# Designing a minibinder for UPF0311 protein CAK95_06165

The target is UPF0311 protein CAK95_06165 from Pseudorhodoplanes sinuspersici.

Target sequence: MTLISSEPILRITAELADILHFGKTPIGERRVINILGGTVEGPKLTGKILPGGADWQFIRADGAAHVEARYTIESDTGAYILVSSEGVRHGPPDVLARLLTGETVDPSLYYFRTAMRFETGDQTLDWMNRVIAIARGQRERNAVKLDVYEVL

Starting binder: SDGLTDEEKRERIRRILMDPVKRSKPDIDEEDFNDEQRERLEEYIDIQMNLGYDDKEDIERFLRAGGP

Here is the predicted structure of the unmutated complex.
Amino acid sequence: MTLISSEPILRITAELADILHFGKTPIGERRVINILGGTVEGPKLTGKILPGGADWQFIRADGAAHVEARYTIESDTGAYILVSSEGVRHGPPDVLARLLTGETVDPSLYYFRTAMRFETGDQTLDWMNRVIAIARGQRERNAVKLDVYEVL
Amino acid sequence: SDGLTDEEKRERIRRILMDPVKRSKPDIDEEDFNDEQRERLEEYIDIQMNLGYDDKEDIERFLRAGGP
């Protein structure tokens, strides 16, 4: 039995504001990234990301980013889906420093994974209330792209 | 690390940021950066300066997390 779906259930592009760098706090190095919008595409859901969400991220002492995002999707039919996402991002400095040059870095060269849950009142999307999903993330200059897979 | 001018601190940070880039892309040369690349590097340097990070351990921890 395959634990993870073979195809994405969603592909998400989140458009991000500039990072709000707090510096070191007792929790870690706090960074807040407001989510400005974005797109959501999948076989059962197409829509957009509404403004008002954010990633309440922090960098751990070991250099991993703890990512924790919460945002709303509005489907093309007007349904609302709340997304809760938590995970980690880290990779070798040699790899991630390439972002300095404006290069898009192959997401297989670093680790960016989140667990996602959904909440909606829409009857046609009710299946989303009963799943956990796993996403593979790709960091871009002012965006994150997520390939979202259902845990079966 | 105190005792350096702001300009000297910026140059130290630049070297720390660029060393891993050069390890992964040995042929890269900052003199050949276009305006967008120069601006991006200066943004990274500005962030470190504003946070008071000027050593390799702090800056590489920032890079490992995915940078700005």

All structures and outcomes here are model predictions, not experimental results.

## Round 1: Gly66Gln

What would you expect from Gly66Gln in the binder? Expect weaker binding, likely, so the start remains the running best. Gly66, in the binder's tail, hydrogen-bonds through its backbone to target Arg139. Glutamine loses that bond and only grazes nearby residues, suggesting that the tail needs glycine's small size or flexibility.

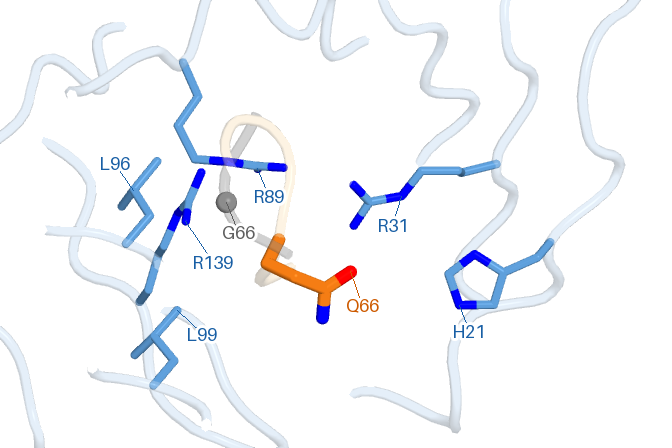
Gly66Gln near target Arg31, Arg89 and Arg139, with the old side chain gray, the new one orange and target residues blue. The close-ups each come from a single predicted structure, whose polar contacts are dashed; the text counts only contacts that most of the models share.

## Round 2: Tyr44Phe/Ile47Phe

Should Tyr44Phe/Ile47Phe go into affinity maturation? No; the pair is predicted to undermine binding. These helix 2 positions still touch target Leu100 and His21, respectively, so the phenylalanines find no new partners, while the binder's Gly66 loses its bond to target Arg139. Neither replacement can be blamed individually.

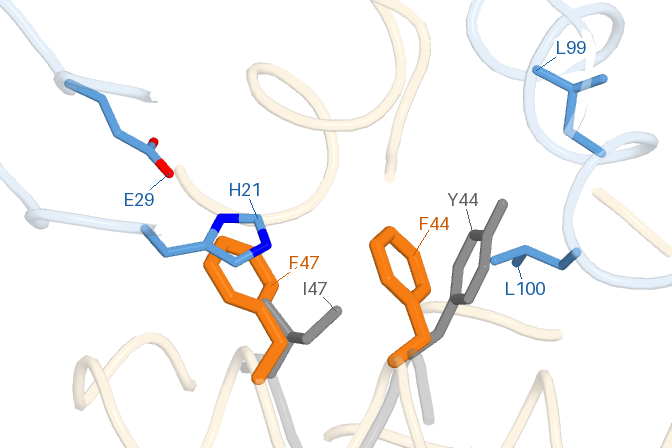
Tyr44Phe/Ile47Phe beside target His21 and Leu100.

## Round 3: Phe62Ala/Leu63Arg/Gly66Arg

If the binder carried Phe62Ala/Leu63Arg/Gly66Arg, would binding get stronger? No, it is predicted to weaken sharply, with no reliable placement on the target. In helix 3, Phe62 originally rests against target His21, and Leu63 against target Pro93 and Ala97. Removing both hydrophobic contacts while adding positive charge near the target's arginines could explain this.

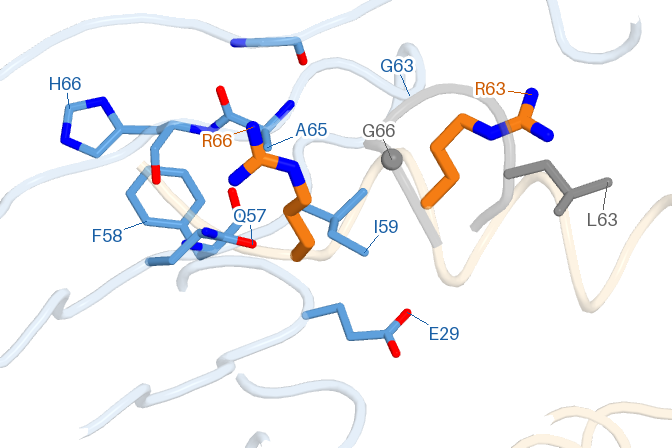
Leu63Arg and Gly66Arg, laid onto the earlier pose, near target Ile59, Gly63 and Arg89.

## Round 4: Arg61Tyr

What would you expect from Arg61Tyr? Expect roughly unchanged binding, so Arg61 stays. Tyrosine removes a positive charge from helix 3 near target Lys24 and hydrogen-bonds to the backbone of target Ile59 and Arg60. Losses elsewhere, including the salt bridge from binder Asp58 to target Lys24, may cancel those gains.

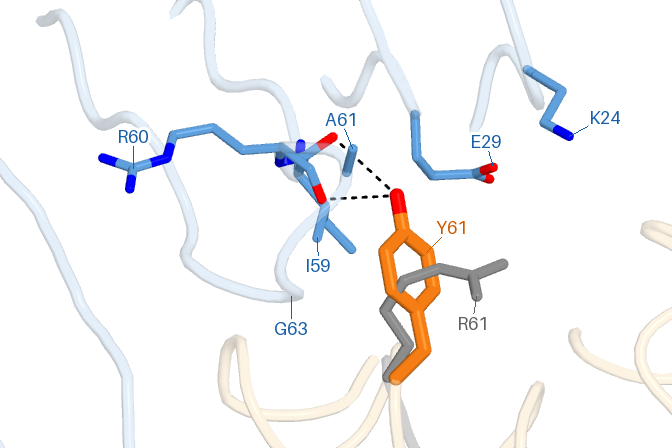
Arg61Tyr with target Lys24, Ile59 and Arg60.

## Round 5: Pro68Arg

Should Pro68Arg be adopted? No; it is predicted to reduce binding. The binder's terminal proline makes a backbone hydrogen bond to target Arg139. Arginine instead forms a salt bridge with target Asp18, but sits near target Arg139 and Arg141. Repulsion, along with the lost backbone bond at binder Gly66, may outweigh the bridge.

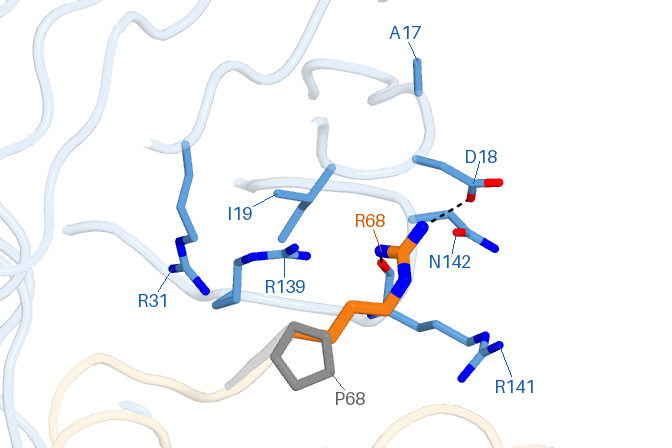
Pro68Arg among target Asp18, Arg139 and Arg141.

## Round 6: Val21Ala

Would Val21Ala make the binder hold more tightly? No, predicted binding drops steeply, and the model cannot settle on a complex. Val21 in helix 1 lies against target Ala97. Alanine is probably too short to fill that hydrophobic space, so valine stays.

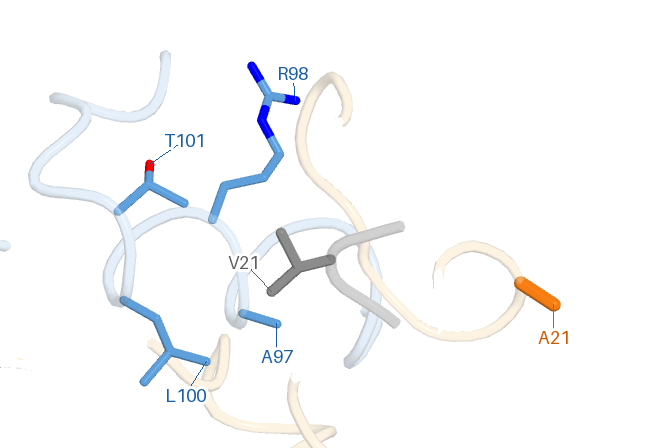
Val21Ala, laid onto the earlier pose, near target Ala97 and Leu100.

## Round 7: Pro20Gln

What would you expect from Pro20Gln? Expect stronger binding, probably; this becomes the running best. Pro20 in helix 1 touches target Asp94 and Ala97. Glutamine touches target Pro93 and Asp94 and hydrogen-bonds to the latter's backbone, which proline cannot do. Binder Phe33 and Leu41 also reach target Leu100. These gains seem to outweigh binder Arg23's lost salt bridge to target Asp94.

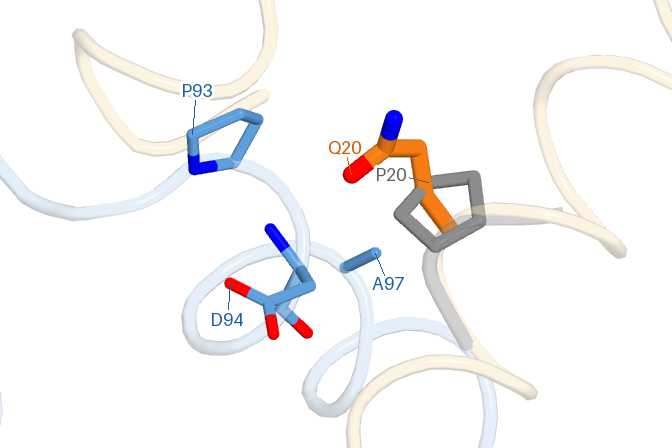
Pro20Gln beside target Pro93, Asp94 and Ala97.

## Round 8: Gln48Leu/Ala65Arg

Should Gln48Leu/Ala65Arg go into affinity maturation? Yes; the pair is predicted to boost binding and joins the running best. At the end of helix 3, Arg65 gains a salt bridge with target Glu29, though it nears target Arg31 and loses alanine's backbone bond to target Gly63. Position 48 in helix 2 has no lasting target contact either way, but nearby Leu51 now meets target Lys24 and Glu29. Either replacement could be responsible.

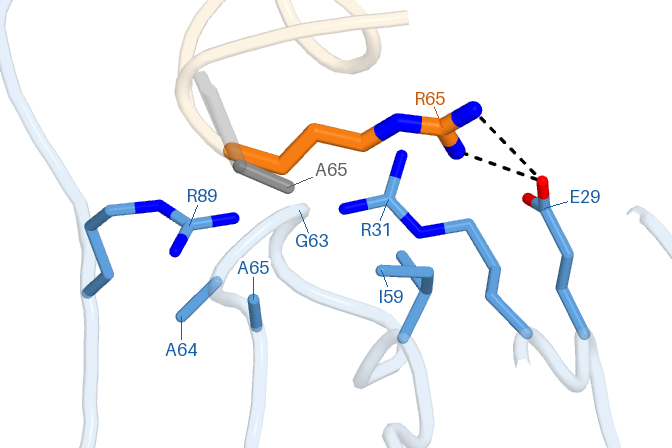
Ala65Arg with target Glu29, Arg31 and Gly63.

## Round 9: Tyr53Asp

If the binder carried Tyr53Asp, would binding get stronger? No, it is predicted to stay about the same, so tyrosine remains. This loop residue leans against target Lys24. Aspartate turns that contact into a salt bridge but approaches target Glu29, so attraction and repulsion may balance.

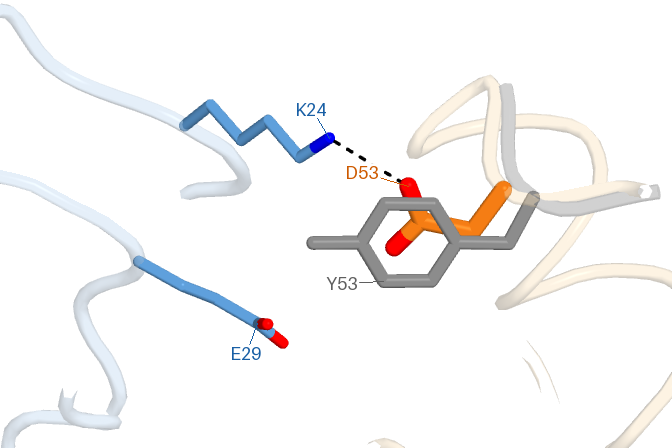
Tyr53Asp near target Lys24 and Glu29.

## Round 10: Arg40Ser/Glu60Val/Gly66Leu

What would you expect from Arg40Ser/Glu60Val/Gly66Leu? Expect much weaker binding, so none is kept. In helix 2, Ser40 trades arginine's contacts with target Leu100 and Arg141 for a hydrogen bond to that leucine's backbone. Val60 still touches target Pro93, and Leu66 reaches target Leu96, Leu99 and Leu100. However, binder Gln20 and Gln37 lose their hydrogen bonds to the target helix, suggesting that the combination disturbs the fit.

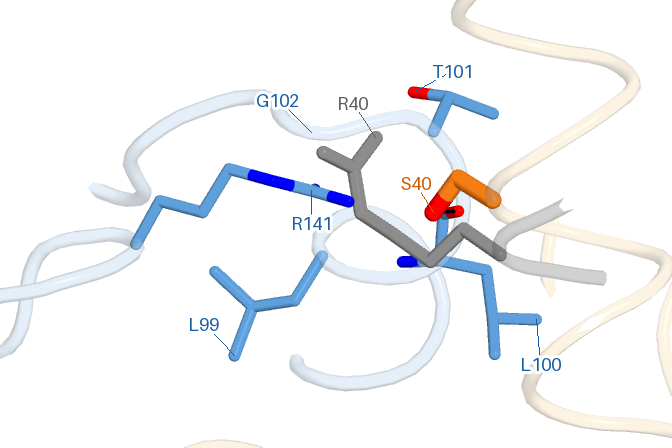
Arg40Ser near target Leu100 and Arg141.

## Round 11: Arg65Ala/Pro68Arg

Should Arg65Ala/Pro68Arg be adopted? No; the pair is predicted to undermine binding. Binder Ala65 gives up the salt bridge to target Glu29 and regains the backbone bond to target Gly63. Arg68 trades proline's backbone bond, now to target Arg31, for a bridge to target Asp18, again near target Arg139. Round 5 makes Arg68 the likelier cause.

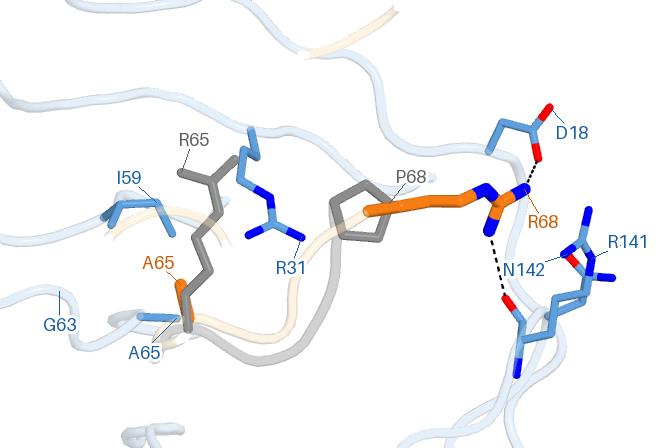
Arg65Ala/Pro68Arg with target Asp18, Arg31 and Gly63.

## Round 12: Pro68Arg

Would Pro68Arg alone strengthen the running best? No, binding is predicted to weaken greatly, and no dependable bound arrangement emerges. Proline, with its backbone bond to target Arg31, stays. The target's arginine-rich patch seems to resist a positive tail, perhaps more so with binder Arg65 also present.

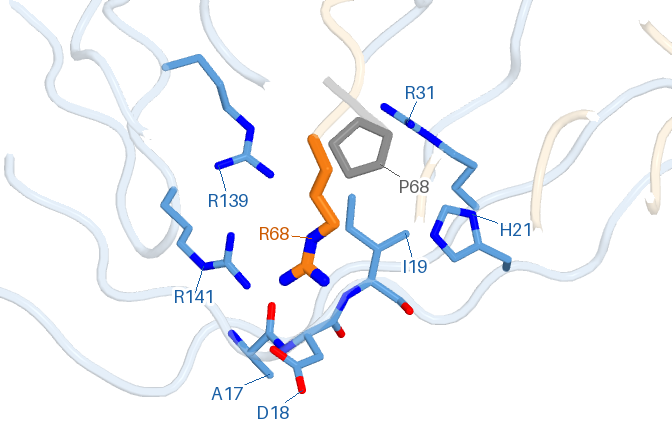
Pro68Arg, laid onto the earlier pose, near target Arg31, Arg139 and Arg141.

## Round 13: Asn34Asp

What would you expect from Asn34Asp? Expect weaker binding, likely, so asparagine stays. Neither residue keeps in touch with the target from this loop before helix 2. Binder Leu51 loses side-chain contact with target Lys24 and the tail's bonds shift, but the contacts offer no clear explanation.

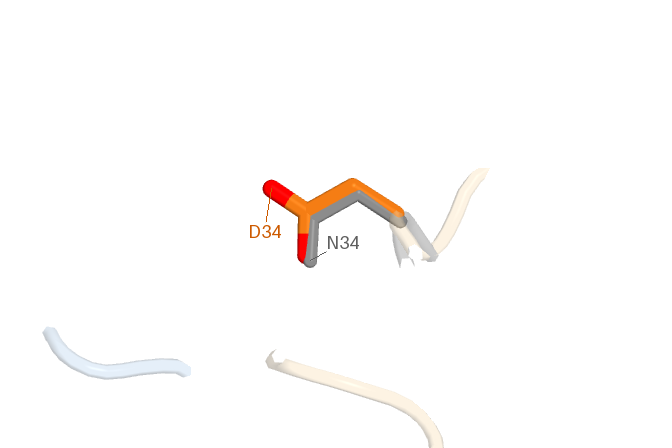
Asn34Asp, with no target residue close enough to draw.

## Round 14: Gly66Phe

Should Gly66Phe go into affinity maturation? No; it is predicted to undermine binding severely. The ring reaches target Leu96, Leu99 and Tyr110, but glycine's backbone bond, now to target Arg89, disappears, and binder Leu51 loses its contacts. Bulk here may displace the binder, even when it finds hydrophobic partners.

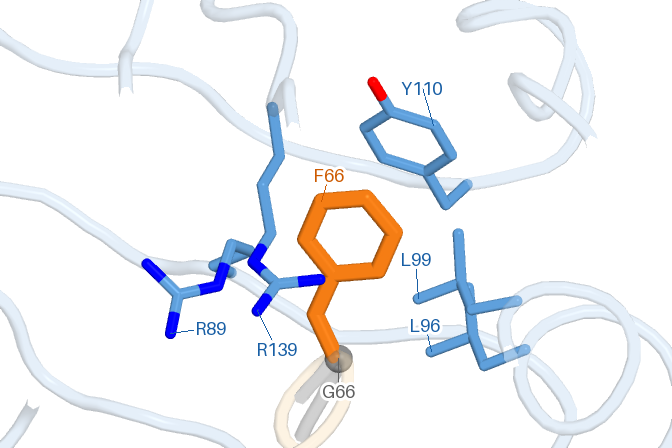
Gly66Phe among target Arg89, Leu96, Leu99 and Tyr110.

## Round 15: Leu17Asp/Leu63Trp/Arg65Tyr

If the binder carried Leu17Asp/Leu63Trp/Arg65Tyr, would binding get stronger? No, predicted binding falls sharply, leaving the binder's placement uncertain. Asp17 puts a charge where leucine in helix 1 meets target Leu100. Trp63 may crowd target Pro93 and Ala97, and Tyr65 cannot form a salt bridge with target Glu29. Any of these could contribute, and none is kept.

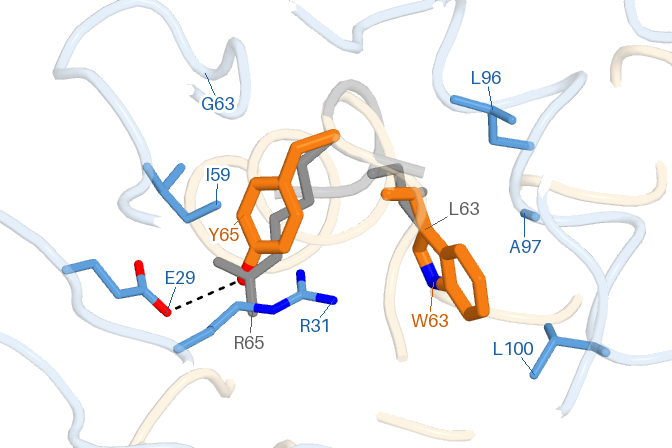
Leu63Trp and Arg65Tyr near target Glu29, Ala97 and Leu100.

## Round 16: Arg65Lys

What would you expect from Arg65Lys? Expect roughly unchanged binding, so arginine remains. Lysine lacks the bridge to target Glu29, but keeps contact with target Ile59 and the backbone bond to target Arg89, while restoring the one to target Gly63. The salt bridge therefore seems dispensable.

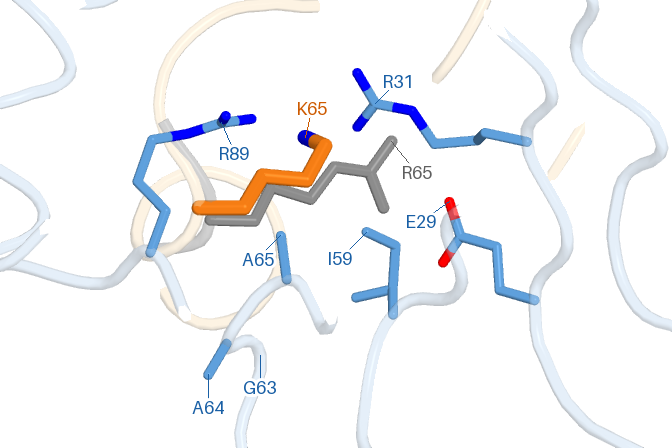
Arg65Lys with target Glu29, Ile59, Gly63 and Arg89.

## Round 17: Gln20Lys/Arg23Lys/Glu43Tyr

Should Gln20Lys/Arg23Lys/Glu43Tyr be adopted? No; the set is predicted to reduce binding. Both helix 1 lysines form salt bridges with target Asp94, and Tyr43 in helix 2 adds a hydrogen bond to target His21. However, Gln20's bond to the target backbone is gone. Exposed salt bridges often contribute little and may not repay that loss, though no replacement is isolated.

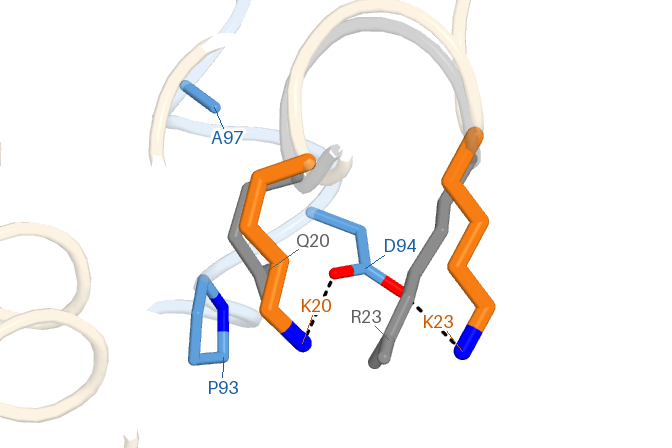
Gln20Lys and Arg23Lys near target Pro93, Asp94 and Ala97.

## Round 18: Tyr53Asp/Asp55Ser/Arg65Ala

Would Tyr53Asp/Asp55Ser/Arg65Ala make the binder hold more tightly? Yes, binding is predicted to strengthen, and all three join the running best. Asp53 bridges to target Lys24, while loop position 55 stays without a regular target partner. Binder Ala65 gives up the bridge to target Glu29, removes a positive charge beside target Arg31 and restores the backbone bond to target Gly63. Tyr53Asp alone changes little in round 9, so the gain probably involves the other replacements or the combination.

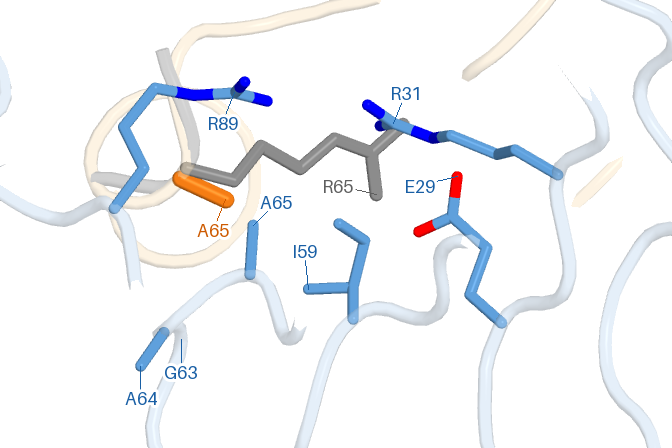
Arg65Ala with target Glu29, Arg31, Gly63 and Arg89.

## What this target wants from a binder

The best design overall carries Pro20Gln/Gln48Leu/Tyr53Asp/Asp55Ser. It is predicted to bind far better than the start, with a confidently modelled interface.

Final binder: SDGLTDEEKRERIRRILMDQVKRSKPDIDEEDFNDEQRERLEEYIDILMNLGDDSKEDIERFLRAGGP

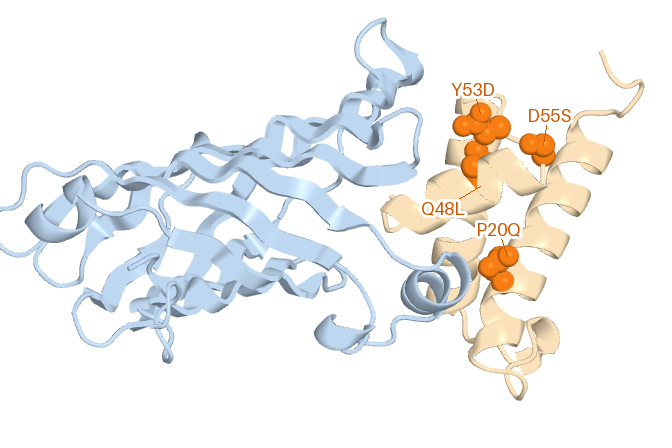
The final complex, with the target pale blue, the binder pale orange and side chains that differ from the start as orange spheres.

Against the target helix from Pro93 to Thr101, the predictions favor hydrophobic side chains. Binder Leu17, Phe33, Leu41 and Tyr44 gather around target Leu100, while binder Val21 and Leu63 cover target Ala97. Binder Gln20, Ser24 and Gln37 add neutral hydrogen bonds to that helix's backbone. Val21 and Gln20 have the clearest support, because both positions are tested alone.

Along the target's strands, the predictions favor a small, uncharged end to the binder. Its Ala65, Gly66, Gly67 and Pro68 use their backbones to bond with target Gly63, Arg89, Arg31 and Arg139. Position 65 tolerates long side chains, but every design that replaces Gly66 or Pro68 fares worse. Nearby, binder Ile47 and Leu51 supply nonpolar contact with target His21 and Lys24, and binder Asp53 pairs with that lysine.

The predictions argue against shrinking binder Val21, adding bulk at position 66 or placing arginine at position 68. They also caution against counting on a new salt bridge, especially where like charges lie nearby or a backbone hydrogen bond is lost.